# Nanobody substitutions against an epimerase

The target is dTDP-4-dehydrorhamnose 3,5-epimerase from Alteromonadales.

Target sequence: MSNPIAAEGLHLLQELEAAMRSRGLWSQTPPGAEALSSQAPFACDTLTFEQWLQFIFVPKLTALIEANEPLPGAMKILPMAQQSWRDTPDTQRVERVLARFDALYEEA

Starting nanobody, numbered sequentially rather than by an antibody scheme: QVQLQESGGGLVQAGGSLRLSCVASGRGSLLPFVVWFRQAPGKERKFVAAILAALIEYAESVKGRFTISRDNAKNTVHLQMNSLKPEDTAVYYCHSMDFATKVHYWGKGTQVTVSS

The two are predicted to dock like this:
Amino acid sequence: MSNPIAAEGLHLLQELEAAMRSRGLWSQTPPGAEALSSQAPFACDTLTFEQWLQFIFVPKLTALIEANEPLPGAMKILPMAQQSWRDTPDTQRVERVLARFDALYEEA
Amino acid sequence: QVQLQESGGGLVQAGGSLRLSCVASGRGSLLPFVVWFRQAPGKERKFVAAILAALIEYAESVKGRFTISRDNAKNTVHLQMNSLKPEDTAVYYCHSMDFATKVHYWGKGTQVTVSS
């Protein structure tokens, strides 16, 4: 039996990539090995938020969903985007997708 | 400006448990991204656990013993520390960062002491 939350999560990951590509936030070249080898968790100190989305968040979330593993906590990614892109114009489409992630994985 | 405050530290015997809390206050919450570090006397600050959105990462030395969690309603991140060992003795710091500016925010730390 398919898991409808997992199916929607994977769909939202596809929509996220499409929205990021459309806005020019999806890189065709991965960050250098030094940036990805950062000792900070999730390479948070060396990556921009859009690089973190593409190279850390999307692959890790895809792997968790495909393995049918529960997420470890409530997602709250839209505020990160709003903070990171406060001076970046025309990010509304991407932010709407991220808001849908927060709603899909919300817990009480 | 974000301010972080840790609490929950103390003295505990080996095998015991403590629950640390990190509360954020000020303009804008950075709670989607919180990292716990610890620093033993005379040593460098070391990574313990992180929560970033729904992703969680642990240092190998604490996996299975420590659990990080977030309470969005209280703007608080917790670190539940079980099966404590003397080598867990350190000042524990919570940390956050603004992704756009790369400005780092640190709490003042809370002492954890594990006696044998």

Every structure and every effect on binding described here comes from computation, not from experiment.

## The CDR3 and CDR1 loops

Step 1. Claim: lysine in place of the binder's Ala100, in CDR3, improves on the starting design. Agree or disagree?

Prediction: Agree, it binds far better and becomes the current lead. Alanine rests against target Ser84. Lysine keeps that contact, reaches target Arg86 and forms a salt bridge with target Asp87, which probably outweighs repulsion from the arginine. Elsewhere, binder Ala53 meets target Ile77, and the backbones of binder Ala54 and target Gly73 form a hydrogen bond.

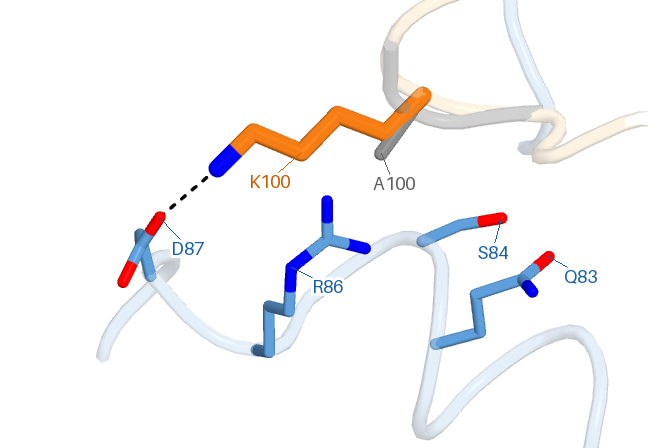
Lysine (new, orange) in place of Ala100 (old, gray), with target Gln83, Ser84, Arg86 and Asp87 in blue. Dashes in these pictures mark polar contacts in a single prediction; some don't hold up in repeat predictions, and the text doesn't count them.

Step 2. Is the variant with serine in place of CDR3's Asp98 worse at binding than the current lead?

Prediction: Yes, worse. Aspartate lies against target Gln83 and forms a salt bridge with target Arg86, whereas serine makes no lasting contact. Losing the charge pair is the likely cost.

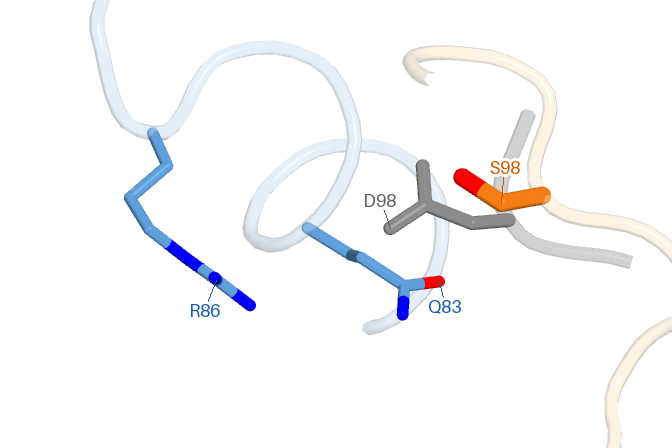
Serine in place of Asp98, with target Gln83 and Arg86.

Step 3. Relative to the current lead, would leucine in place of CDR1's Phe33 raise or lower binding?

Prediction: Raise it, most likely, so Leu33 joins Lys100 in the current lead. Both phenylalanine and leucine touch target Cys44, and binder Met97 regains a contact with target Asp45. The smaller hydrophobic side chain may fit this target loop more comfortably.

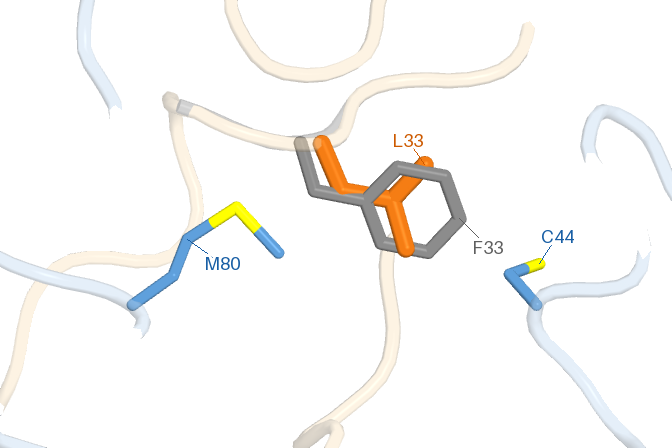
Leucine in place of Phe33, with target Cys44 and Met80.

## The CDR2 loop

Step 4. What is your verdict on glycine in place of CDR2's Ala54: a help, a hindrance, or neither?

Prediction: A hindrance. Alanine nestles against target Leu71 and Met75 and has the backbone hydrogen bond to target Gly73. Glycine only skims this loop, and the bond disappears. The methyl group plausibly supplies hydrophobic contact while steadying the backbone.

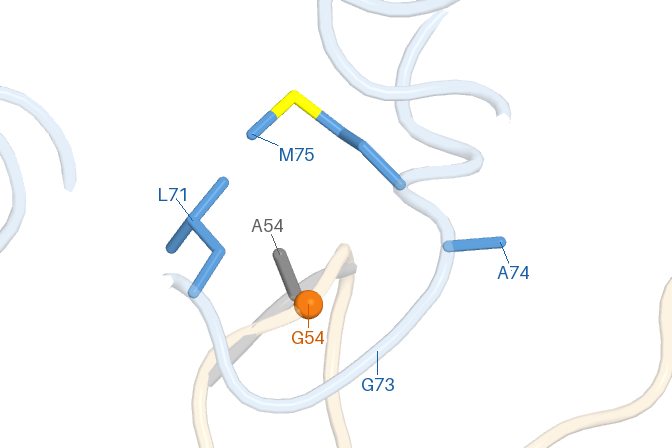
Glycine in place of Ala54, with target Leu71, Gly73, Ala74 and Met75.

Step 5. With threonine in place of CDR2's Ile56, does the binder hold onto the target as well as the current lead does?

Prediction: No, it holds on far less well. Isoleucine sits against target Pro72, while the smaller, more polar threonine merely grazes target Phe42. Binder Ala54 and Arg70 lose their hydrogen bonds to the target backbone at Gly73 and Ala74, suggesting that isoleucine's shape helps seat this region.

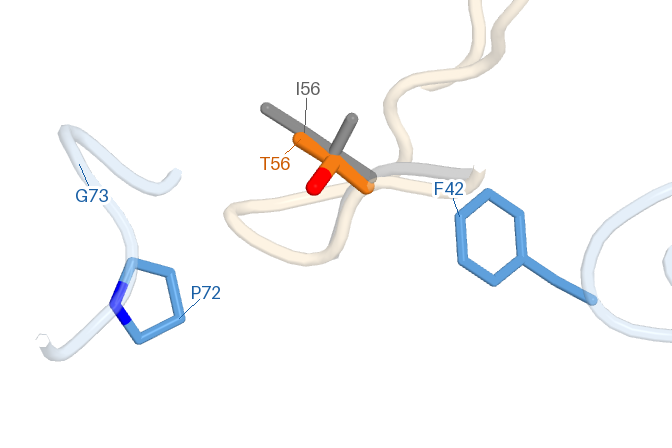
Threonine in place of Ile56, with target Phe42, Pro72 and Gly73.

Step 6. Claim: proline in place of CDR2's Leu52 gives a better binder than the current lead. Agree or disagree?

Prediction: Disagree; it binds worse. Leucine spans target Phe42, Trp52 and Met80. Proline keeps the aromatic partners but misses the methionine, so it may be too short to cover this hydrophobic patch.

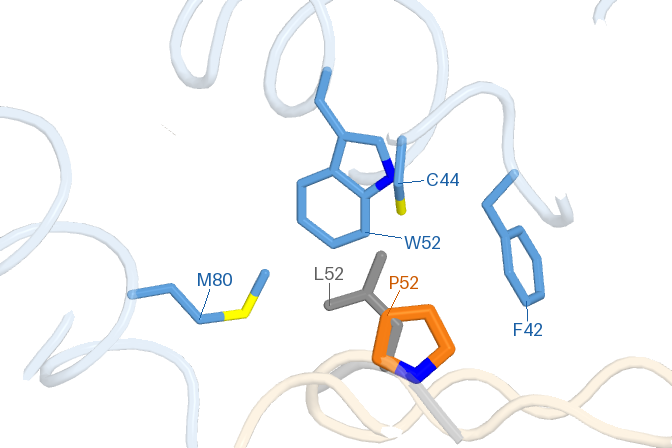
Proline in place of Leu52, with target Phe42, Cys44, Trp52 and Met80.

## Across CDR3 and CDR2

Step 7. Is the variant with tyrosine in place of CDR3's Met97 worse at binding than the current lead?

Prediction: Yes, far worse. Either residue contacts target Cys44 and Asp45, but with tyrosine, binder Ala54 and Asn72 lose hydrogen bonds to the target backbone, and binder Asp98 leaves target Gln83. The rigid ring may shift the binder where flexible methionine adapts.

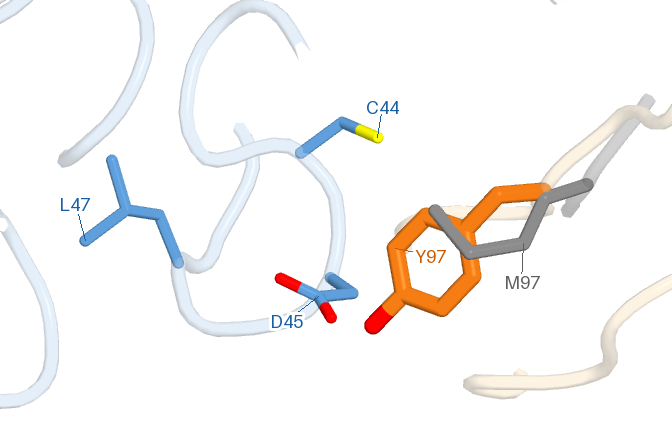
Tyrosine in place of Met97, with target Cys44, Asp45 and Leu47.

Step 8. Would methionine in place of CDR2's Ile56 be expected to raise or lower binding relative to the current lead?

Prediction: Lower it, most likely by a wide margin. Like threonine, methionine gives up target Pro72 and only brushes target Phe42, and the hydrogen bonds to target Gly73 and Ala74 vanish again. Being hydrophobic is apparently not enough here.

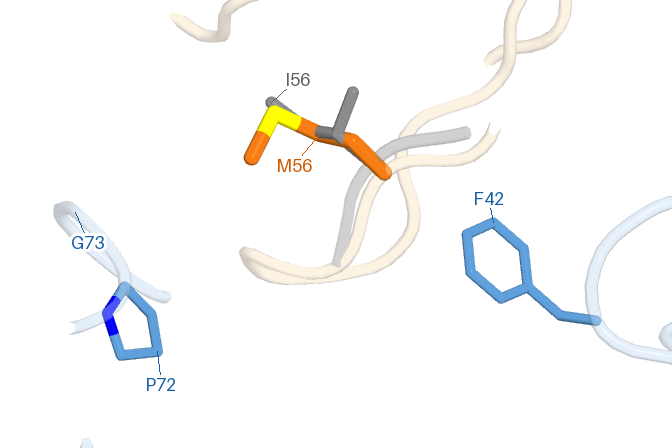
Methionine in place of Ile56, with target Phe42, Pro72 and Gly73.

Step 9. Is leucine in place of CDR3's Asp98 a help, a hindrance, or neither for binding?

Prediction: A large hindrance. Leucine cannot form aspartate's salt bridge with target Arg86 and scarcely reaches target Gln83. Together with the serine result, this points to the negative charge as the useful feature.

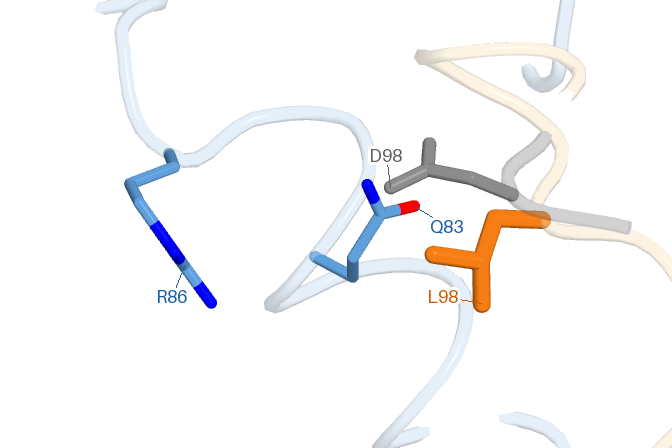
Leucine in place of Asp98, with target Gln83 and Arg86.

Step 10. Does the variant with tryptophan in place of CDR2's Ile56 grip the target as well as the current lead?

Prediction: No, its grip is much weaker. Tryptophan keeps the contact with target Pro72 and adds the neighboring Pro70 and Leu71, yet hydrogen bonds to target Gly73 and Gln83 are lost. Threonine and methionine also lose the Gly73 bond, so correct seating may matter more than extra contact.

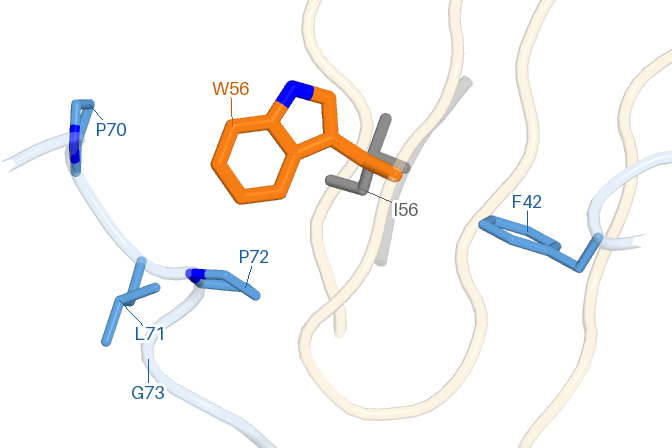
Tryptophan in place of Ile56, with target Phe42, Pro70, Leu71, Pro72 and Gly73.

Step 11. Claim: the variant with proline in place of CDR2's Ala54 outdoes the current lead. Agree or disagree?

Prediction: Disagree; it binds far worse. Proline retains alanine's contacts with target Leu71 and Met75 and adds target Phe57. However, binder Ala53 parts from target Ile77, and binder Arg70 loses its hydrogen bond to target Ala74. The constrained ring may displace the residues around it.

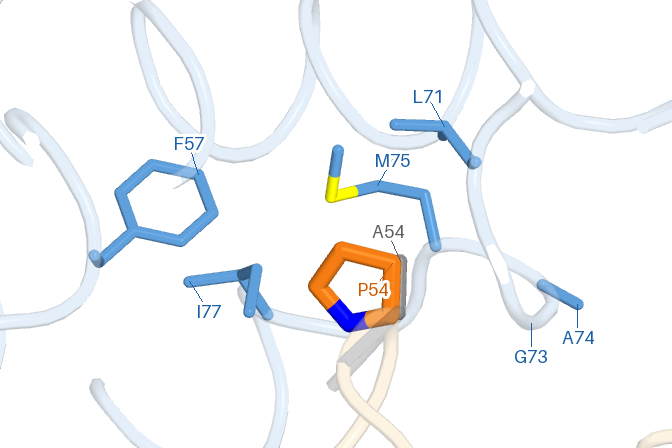
Proline in place of Ala54, with target Phe57, Leu71, Gly73, Ala74, Met75 and Ile77.

Step 12. Does phenylalanine in place of CDR2's Ala50 make binding worse than in the current lead?

Prediction: Yes, worse. Alanine touches target Pro41, and phenylalanine adds target Phe42. But binder Leu33, Val35 and Leu52 lose their respective contacts with target Cys44, Pro41 and Phe42, as though the ring crowds them out.

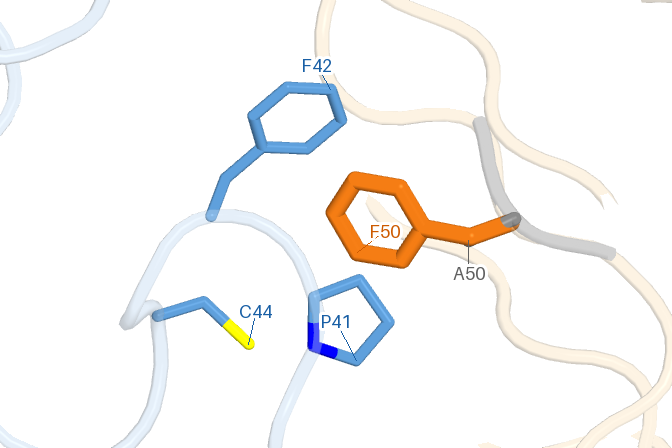
Phenylalanine in place of Ala50, with target Pro41, Phe42 and Cys44.

Step 13. Compared with the current lead, should phenylalanine in place of CDR3's Lys100 raise or lower binding?

Prediction: Lower it sharply, most likely. The ring lies along target Gln83, Ser84 and Arg86 but cannot replace lysine's salt bridge with target Asp87. Both alanine and phenylalanine trail lysine, which suggests that charge counts for more than size here.

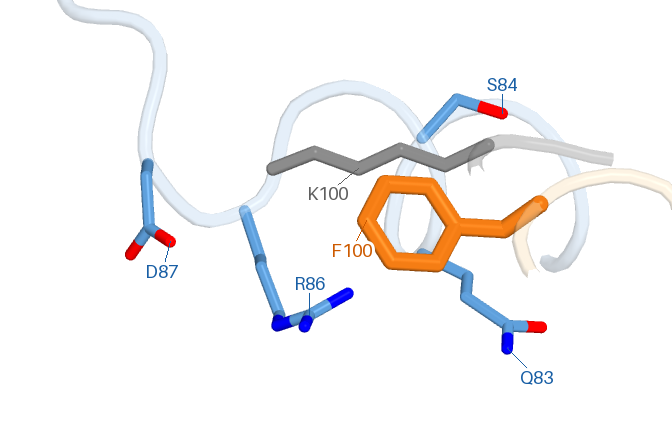
Phenylalanine in place of Lys100, with target Gln83, Ser84, Arg86 and Asp87.

## CDR1 and CDR2 near target Lys76

Step 14. How would you judge alanine in place of CDR1's Ser29: a help, a hindrance, or neither?

Prediction: A major hindrance. Serine makes only glancing contact with target Gln83, and alanine, which lacks the hydroxyl, has no persistent partner. The other contacts are unchanged, leaving the size of the drop unexplained.

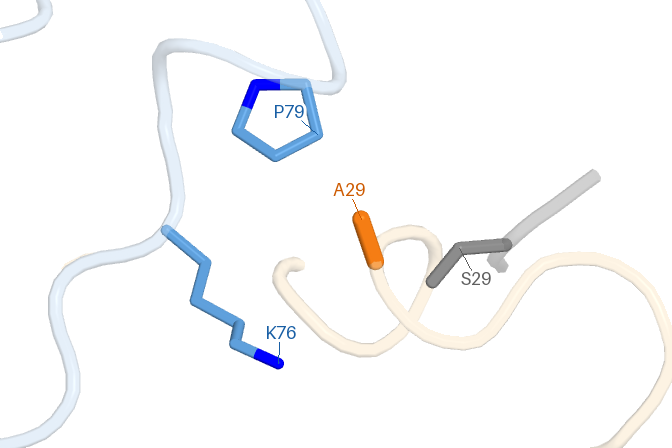
Alanine in place of Ser29, with target Lys76 and Pro79.

Step 15. With proline in place of CDR2's Ala53, does the binder still hold on as well as the current lead?

Prediction: No, far less well. Alanine touches target Ile77, and proline extends this to target Lys76 and Met80. Meanwhile, binder Pro32 loses target Lys76, binder Leu52 loses target Met80, and the backbone hydrogen bond to target Gly73 breaks. Proline seems to gain contact at its neighbors' expense.

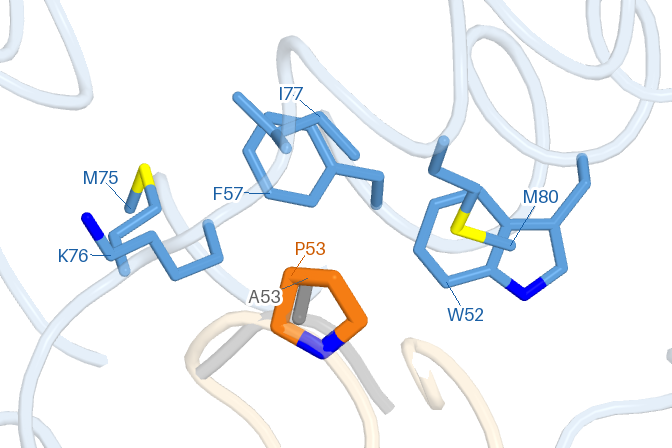
Proline in place of Ala53, with target Trp52, Phe57, Met75, Lys76, Ile77 and Met80.

Step 16. Claim: glycine in place of CDR1's Pro32 makes a better binder than the current lead. Agree or disagree?

Prediction: Agree, it binds better, and the substitution is kept. Proline presses against target Lys76 and Met80, which glycine hardly reaches. Binder Ala53 gains target Phe57 and binder Asn72 gains a hydrogen bond to the backbone of target Glu106, although binder Phe99 loses target Met80 and Gln83. A more flexible CDR1 may let the binder settle differently, but the contacts alone do not show why the trade pays.

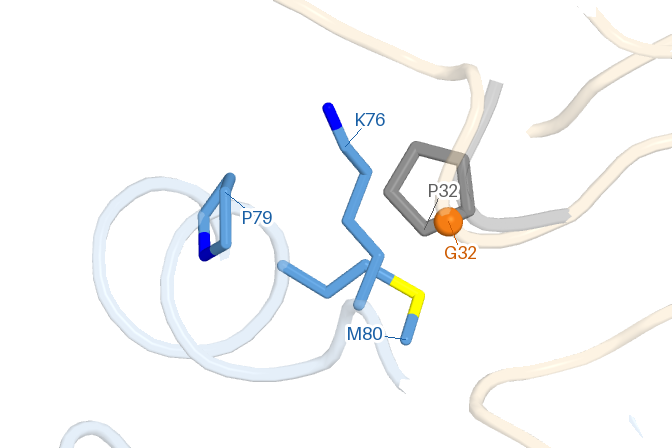
Glycine in place of Pro32, with target Lys76, Pro79 and Met80.

## The whole interface

The best design overall has glycine in place of Pro32, leucine in place of Phe33 and lysine in place of Ala100. It is predicted to bind far better than the starting nanobody, and its interface is modelled with confidence.

Final sequence: QVQLQESGGGLVQAGGSLRLSCVASGRGSLLGLVVWFRQAPGKERKFVAAILAALIEYAESVKGRFTISRDNAKNTVHLQMNSLKPEDTAVYYCHSMDFKTKVHYWGKGTQVTVSS

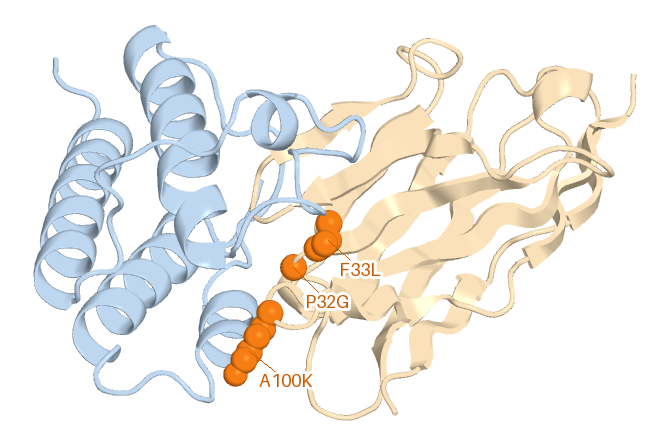
The final complex, with the target pale blue, the binder pale orange and the side chains that differ from the start as orange spheres.

The predictions favor complementary charges in CDR3: aspartate at binder position 98 for target Arg86, and lysine at 100 for target Asp87. Beside target Cys44, they prefer nonaromatic hydrophobic residues, the binder's Leu33 and Met97. In CDR1 they also favor glycine over proline at 32 and serine over alanine at 29, for less clear reasons.

In CDR2, they favor closely fitted hydrophobic side chains: small alanines at 50, 53 and 54, leucine at 52 to span target Phe42, Trp52 and Met80, and branched isoleucine at 56 against target Pro72. Binder Phe99 covers target Cys44, Thr48, Phe49 and Trp52, while binder Arg70, Asn72 and Lys102 hydrogen-bond to the target backbone, though no step tests these positions.

The predictions argue against removing either CDR3 salt bridge, placing proline at binder positions 52 to 54 or glycine at 54, and putting bulky rings at 50, 56 or 97. A side chain that touches more of this target can still lower predicted binding when other binder residues lose their hold.